Editing a minibinder against a Vagococcus chorismate mutase domain

The starting design was an 89-residue minibinder that laid its first two helices across a largely helical surface of the target, a chorismate mutase domain-containing protein from Vagococcus. All structures and binding effects described here were computed, not measured.

Target sequence: MLKDQRDKIDAIDLELVRLLERRYSCVAEIIEKKKKHQLPILDEEREIEVIQKIKNGVTVSEYEDPIVESMQMIMDISKSYQAKK

Starting design: MSEREREEGDRELIRVMFESAIEFTRKVLEMARRFAAAGGGDPAEADDIAFLVRFSAGRARRLLEEHPDVLPEEREELARLLRELERLQ

A model of the two together, with the target as the first chain:
């Protein structure tokens, strides 16, 4: 009974991992360009745009708050990781 | 990974979360002020701003509640900004 849903979640989680890997790669390239041009790493105007795009992309309204919060945490962790490199 | 290295990594993440929340909230408040000064009235823009205000306030409350004894200057500024957000709700 629960196995079918757990198998589906496992497959979804692997896709999320691959998407996160791709996202980290893009962020790393952006950060390298900012460092070379001595630009600030923080870009909160861009982050507001990203949050708004994510909110507007959610179609199941019940999931809006947790999805937006999840993306904010992904961005925070990504920024923390890039600051340590 | 040693316990010391994990604790140092955790503190750096907490710092990023506070710094990010502060700057994000400042921009949201600026957007809200500009919308009000322009007379408001666009329902879609009003809805976008209301969402950002709610999101920023929730984020600020959570950080302040979950991390009570760190980064006193950042905590004070975020608490000040939270009070401004709450006036808009």
């Amino acid at each position: 009974m629960l196995k079918d849903q757990r198998d589906k979640i496992d497959a979804i989680d692997l896709e999320l991992v691959r998407l996160l890997e791709r996202r980290y790669s893009c962020v790393a390239e952006i950060i390298e360009k900012k460092k070379k041009h001595q630009l600030p790493i923080l870009d909160e105007e861009r982050e507001i745009e990203v949050i708004q795009k994510i909110k507007n992309g959610v179609t199941v309204s019940e999931y809006e708050d947790p999805i937006v919060e999840s993306m904010q945490m992904i961005m925070d962790i990504s920024k923390s990781y890039q600051a340590k490199k | 990974m040693s316990e010391r290295e994990r604790e140092e990594g955790d503190r750096e993440l907490i710092r990023v979360m506070f710094e990010s929340a502060i700057e994000f909230t400042r921009k949201v408040l600026e957007m809200a002020r500009r919308f009000a000064a322009a007379g408001g009235g666009d329902p879609a823009e009003a809805d976008d701003i209301a969402f950002l205000v709610r999101f920023s306030a929730g984020r600020a409350r959570r950080l302040l509640e979950e991390h009570p004894d760190v980064l006193p200057e950042e905590r004070e500024e975020l608490a000040r900004l939270l009070r401004e957000l709450e006036r808009l709700q």

The binder's Phe24, Phe51, Leu52 and Phe55 covered a hydrophobic patch formed by the target's Ile48, Ile51 and Val68. Binder residues Leu13, Val16 and Met17 rested along the target's Asp76 to Ser80, while Lys27, Arg59 and Arg62 paired with acidic groups on the target.

The first variant, with serine in place of Glu12 and tyrosine in place of Phe55, was predicted to bind better. Tyr55 kept the ring's packing on the target's Ile51, Val68 and Gln72 and added a hydrogen bond to Gln72. Ser12 only grazed the target's Lys84, where glutamate had packed. The new bond may have helped, but neither edit was tried alone. Both were carried forward.

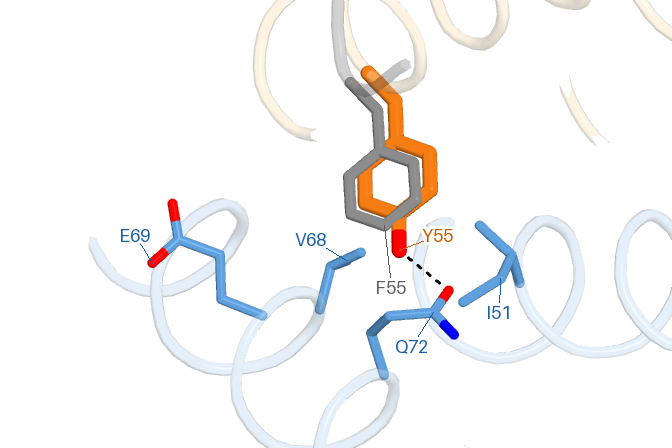
Tyrosine in place of Phe55, with the old side chain gray, the new one orange and target Ile51, Val68, Glu69 and Gln72 blue. These views use one predicted model apiece and draw its polar contacts as dashes; the text counts only contacts that most of the models share.

With glutamine in place of Val16, aspartate in place of Ser20 and histidine in place of Leu52, the binder fell far short of the best design so far in prediction. No reliable placement emerged, so the new contacts were unknown. The original residues had met the target's Lys79, Ser80, Ile48 and Gln52.

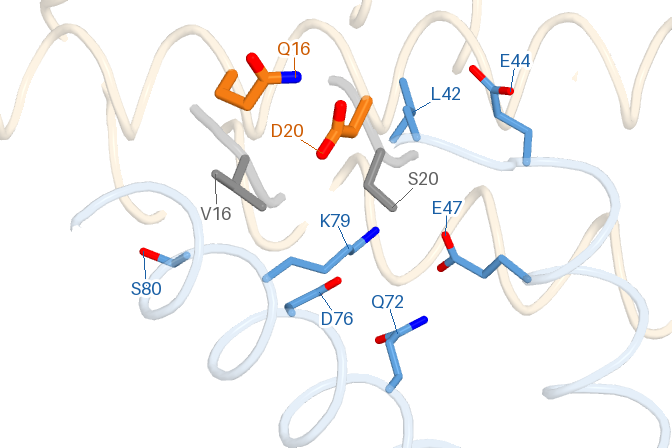
Aspartate in place of Ser20 and glutamine in place of Val16, near target Asp76, Lys79 and Ser80.

The variant with glutamate in place of Phe24 was expected to bind far less strongly, and it could not be positioned with confidence. The ring had packed on the target's Glu47, Ile48 and Ile51. An acid probably suited neither the isoleucines nor the neighboring negative charge.

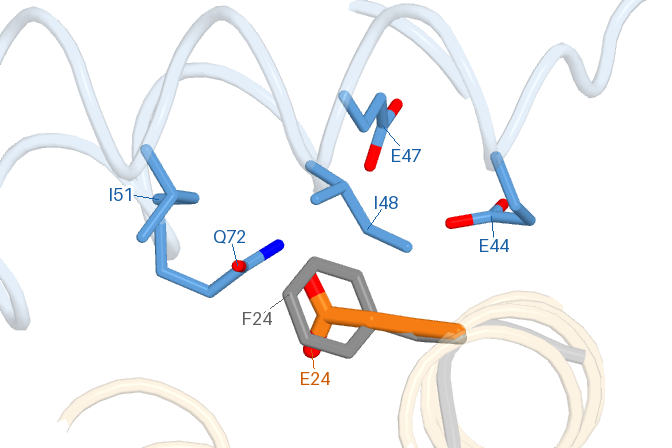
Glutamate in place of Phe24, laid onto the earlier design's pose, near target Glu47, Ile48 and Ile51.

Arginine in place of Leu13, together with lysine in place of Tyr55, greatly weakened predicted binding. Arg13 kept contact with the target's Ser80 but left Asp76 and Ile77. Lys55 formed a salt bridge with the target's Asp65 while giving up Ile51 and Gln72. The new polar contacts apparently did not repay the lost packing.

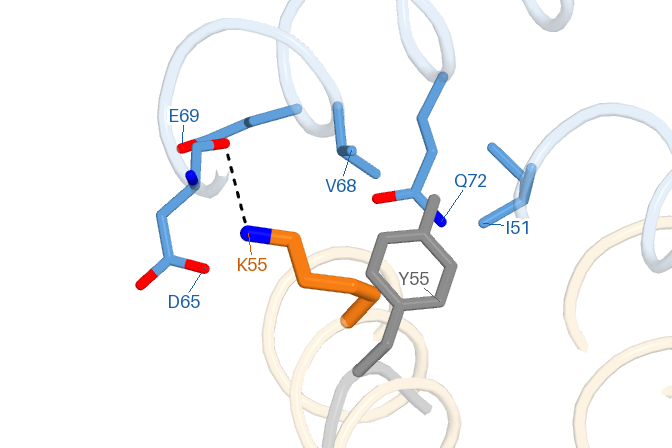
Lysine in place of Tyr55, near target Ile51, Asp65, Val68 and Gln72.

With glutamate in place of Phe51 and histidine in place of Arg62, computed binding moved sharply downward, and the binder's position was uncertain. The edits removed a ring that had lain on the target's Ile51 and Lys55 and an arginine that had paired with its Glu69. Either could have mattered.

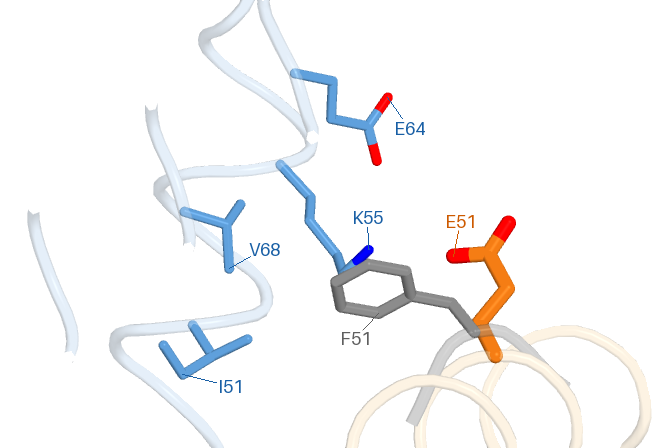
Glutamate in place of Phe51, near target Ile51, Lys55, Glu64 and Val68.

The variant with serine in place of Phe51 was predicted to bind worse. Serine hydrogen-bonded to the target's Lys55 but no longer covered Ile51, and the binder's Tyr55 lost its packing on target Gln72. A small polar group seemed a poor exchange for the ring's broad surface.

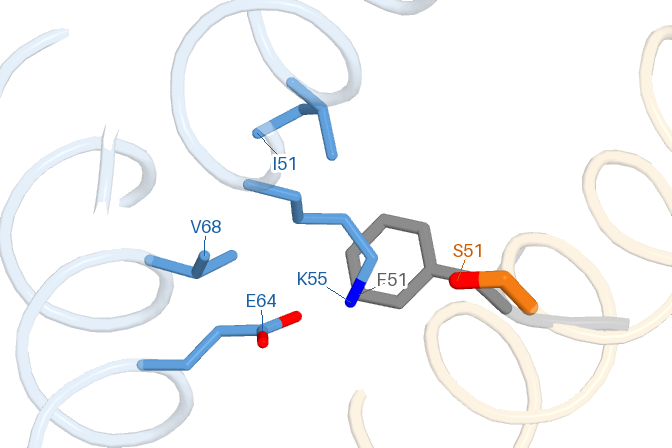
Serine in place of Phe51, near target Ile51 and Lys55.

With arginine in place of Glu23, the binder outperformed the best design so far in prediction. Glutamate had rested against the target's Glu44, acid beside acid. Arginine made a salt bridge there and also reached the target's Leu42, so both its charge and its length plausibly helped. This edit was kept.

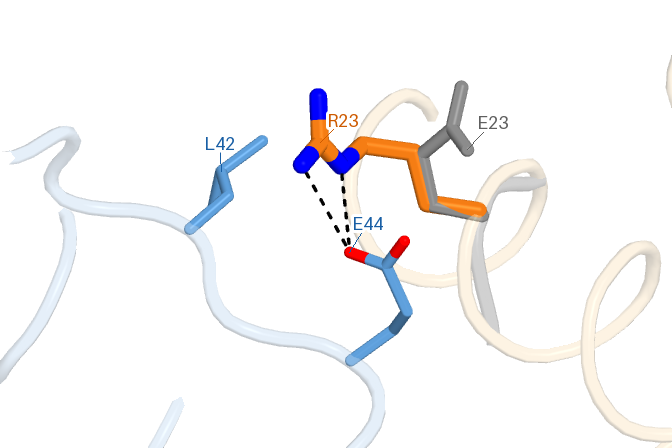
Arginine in place of Glu23, near target Leu42 and Glu44.

The variant with valine in place of Phe24, tryptophan in place of Phe51 and alanine in place of Arg59 was expected to bind far less strongly. Trp51 added contacts with the target's Val68 and Glu64, but Val24 reached only Ile48. Ala59 lost arginine's salt bridges to the target's Glu47 and Asp76. These losses may have outweighed anything the larger ring offered.

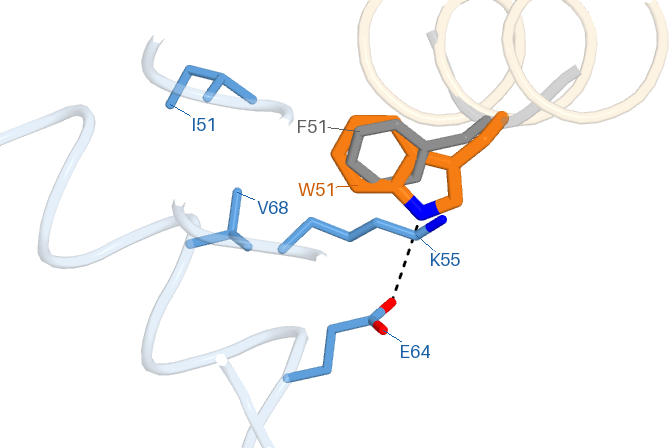
Tryptophan in place of Phe51, near target Ile51, Lys55, Glu64 and Val68.

Lysine in place of Glu19, along with aspartate in place of Leu52, weakened predicted binding. Position 19 had hardly met the target, which made the second edit the likelier cause. Asp52 hydrogen-bonded to the target's Gln52 but abandoned leucine's nonpolar contact with Ile48.

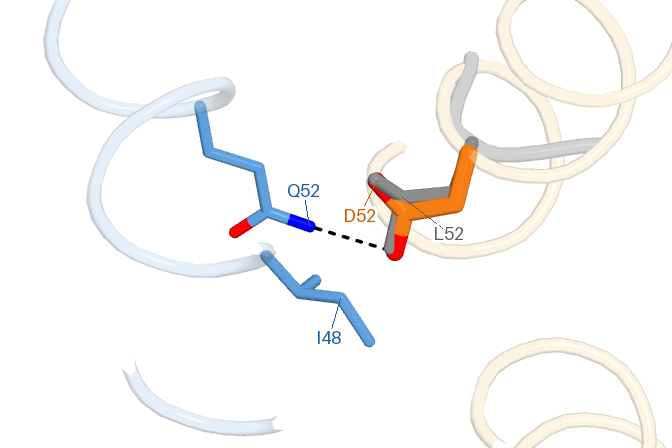
Aspartate in place of Leu52, near target Ile48 and Gln52.

With methionine in place of Phe51 and phenylalanine in place of Tyr55, computed binding dropped steeply. Met51 still packed on the target's Ile51 and Lys55, and Phe55 kept its neighbors but lost the hydrogen bond to target Gln72. These modest changes did not fully explain so large a drop.

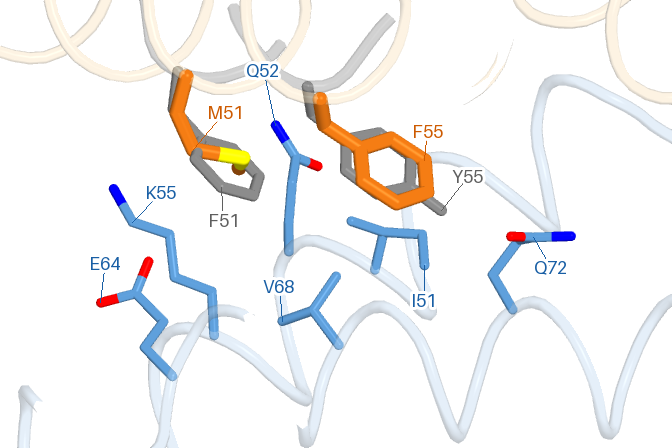
Phenylalanine in place of Tyr55 and methionine in place of Phe51, near target Ile51, Lys55, Val68 and Gln72.

The variant with asparagine in place of Ser12, histidine in place of Arg23 and threonine in place of Arg59 was predicted to bind far worse. Asn12 gained hydrogen bonds to the target's Ser80. However, His23 reduced the salt bridge with target Glu44 to a hydrogen bond, and Thr59 made no lasting contact. Removing positive charge from an acidic surface was a plausible cause.

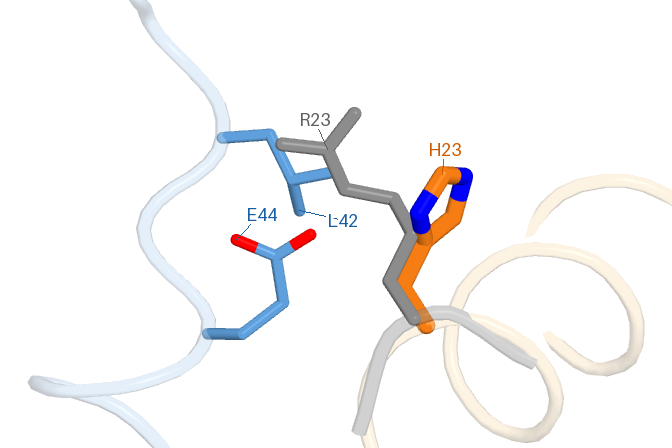
Histidine in place of Arg23, near target Leu42 and Glu44.

With leucine in place of Met31, the binder performed about like the best design so far in prediction. Both nonpolar side chains only brushed the target's Ile48. The edit was not kept.

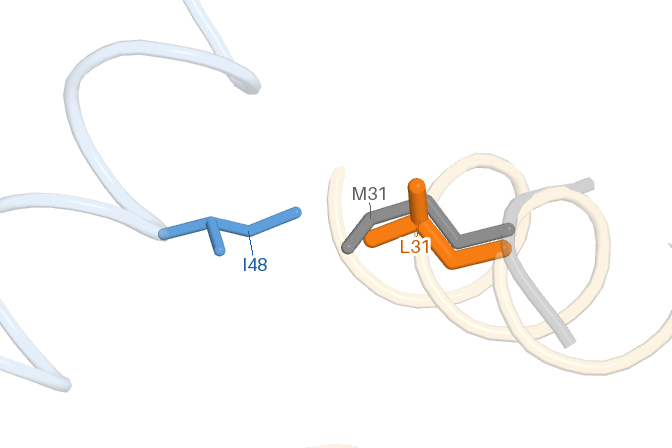
Leucine in place of Met31, near target Ile48.

The variant with glutamine in place of Met31 was expected to bind less strongly. It too only grazed the target's Ile48, so the contacts explained little. Since leucine had been tolerated, the position may have preferred a nonpolar residue.

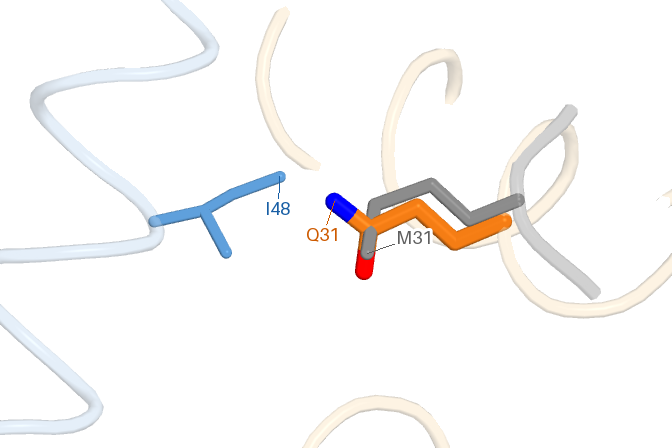
Glutamine in place of Met31, near target Ile48.

Phenylalanine in place of both Glu19 and Arg23, with isoleucine in place of Phe24, greatly weakened predicted binding. Phe19 found no steady partner, and Phe23 could not form a salt bridge with the target's Glu44. Ile24 held the target's Ile48 but missed Glu47 and Ile51, suggesting that hydrophobicity without reach was insufficient.

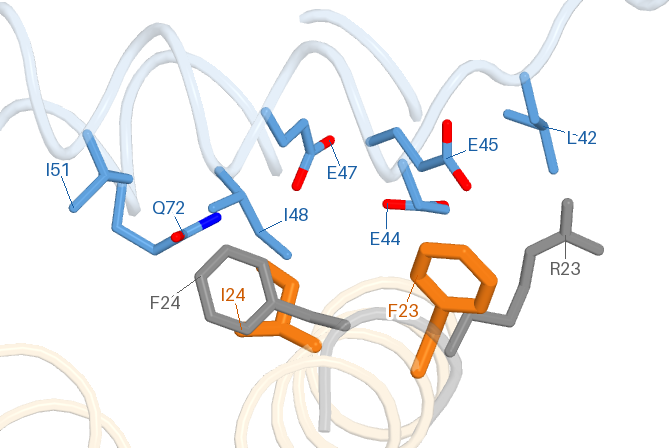
Isoleucine in place of Phe24 and phenylalanine in place of Arg23, near target Glu44, Glu47, Ile48 and Ile51.

With lysine in place of Glu19, leucine in place of Phe24 and glutamine in place of Arg59, computed binding fell a long way. Lys19 stayed off the target, and Leu24 kept the target's Ile48 and Ile51 but lost Glu47. Gln59 lacked arginine's salt bridges and only skimmed target Gln72. The cost could not be assigned to one edit.

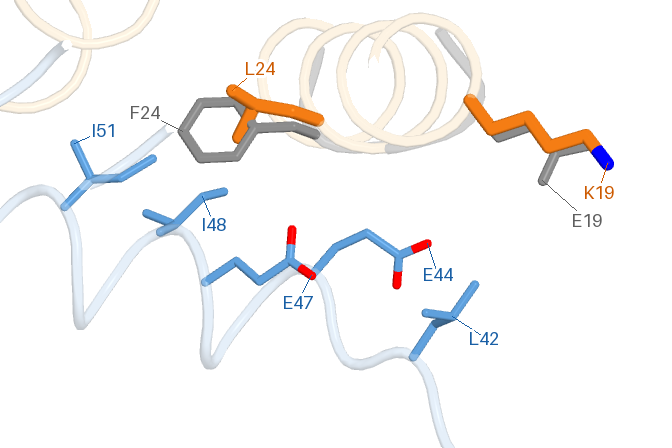
Leucine in place of Phe24 and lysine in place of Glu19, near target Leu42, Glu47, Ile48 and Ile51.

The variant with serine in place of Met1, arginine in place of Ser12 and glutamine in place of Met17 was predicted to bind better. Position 1 remained away from the interface. Arg12 packed on the target's Ala83 and Lys84, despite sharing the lysine's charge, and Gln17 added a hydrogen bond to target Asp76 while keeping methionine's packing there. Either gain could have contributed, and all three edits were carried forward.

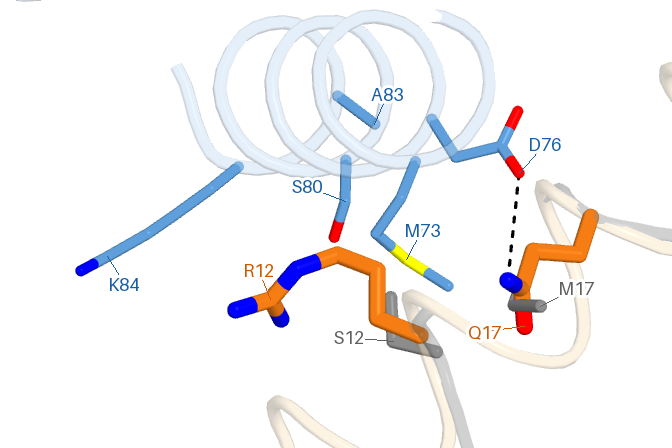
Arginine in place of Ser12 and glutamine in place of Met17, near target Asp76, Ala83 and Lys84.

With isoleucine in place of Leu13, the binder underperformed the best design so far in prediction. Ile13 left the target's Asp76 and Ile77 to lie on Ser80 and Lys84, and the binder's Gln17 switched its hydrogen bond from target Asp76 to Ser80. Branching closer to the backbone apparently shifted how the helix sat.

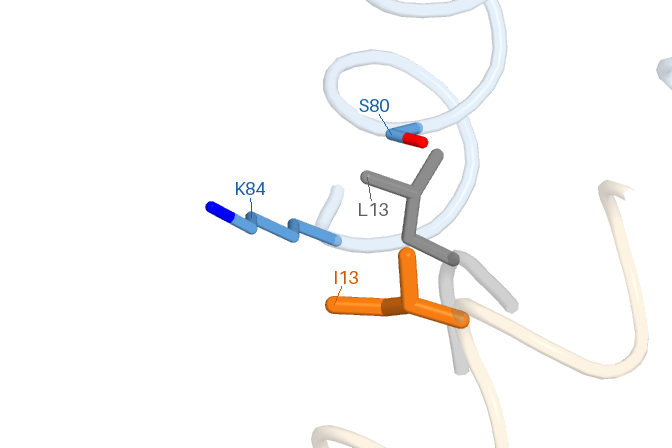
Isoleucine in place of Leu13, with the old binder laid onto the new pose, near target Ser80 and Lys84.

The variant with aspartate in place of Ser20, now as a lone edit, was expected to bind far less strongly. Serine's hydrogen bond to the target's Lys79 became a salt bridge, but the new charge lay close to the target's Glu47 and Asp76. The binder's Leu13 also slipped off target Asp76 and Ile77. Repulsion probably outweighed the favorable pairing.

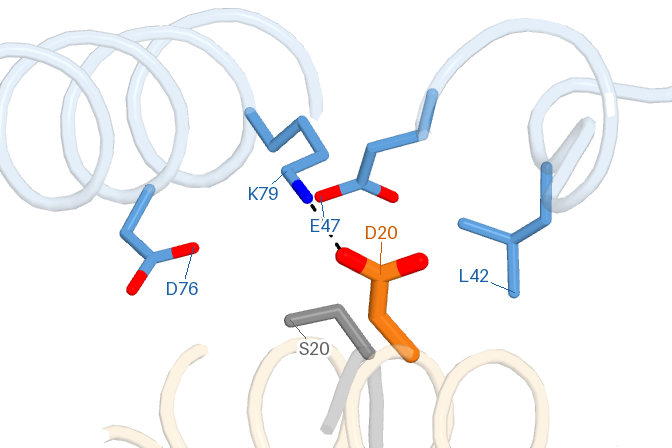
Aspartate in place of Ser20, near target Glu47, Asp76 and Lys79.

Leucine in place of Val16, tryptophan in place of Glu19 and lysine in place of Arg62 together greatly weakened predicted binding. Leu16 lost the target's Lys79, and Trp19 scarcely reached Leu42. Lys62 kept the salt bridge to target Glu69 without arginine's packing. The contacts did not single out a cause.

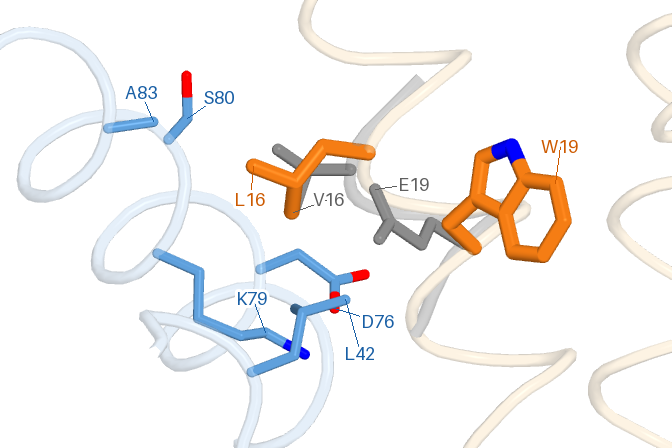
Leucine in place of Val16 and tryptophan in place of Glu19, near target Leu42, Lys79 and Ser80.

The best design overall differed from the start by Ser1, Arg12, Gln17, Arg23 and Tyr55. It was predicted to bind far better than the starting design, with a confidently modelled interface.

Final design: SSEREREEGDRRLIRVQFESAIRFTRKVLEMARRFAAAGGGDPAEADDIAFLVRYSAGRARRLLEEHPDVLPEEREELARLLRELERLQ

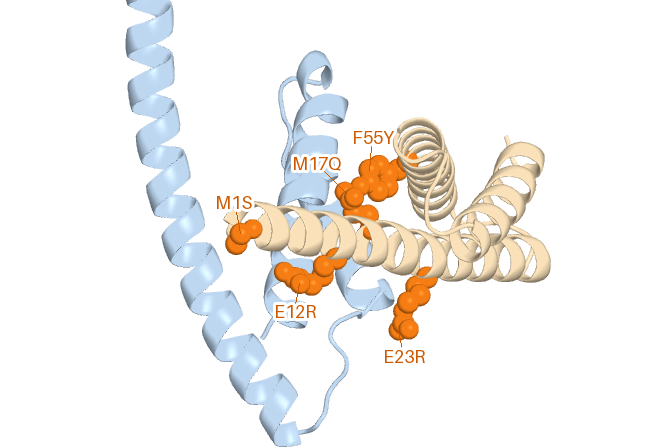
The final complex, with the target pale blue, the binder pale orange and side chains that differ from the start as orange spheres.

The predictions favored a binder that covered the target's Ile48, Ile51 and Val68 with Phe24, Phe51, Leu52 and Tyr55, the last also hydrogen-bonding to target Gln72. They favored Leu13 against the target's Ile77, a small neutral Ser20 by its Lys79, a nonpolar residue at binder position 31, and Arg23 facing target Glu44. The binder's Arg59 and Arg62, paired with target Asp76 and Glu69, also appeared useful, as did its Arg12, Val16 and Gln17, though these were changed only alongside other edits. The predictions disfavored acids at binder positions 20 and 24, isoleucine at 13, and trading hydrophobic packing for an isolated hydrogen bond or salt bridge.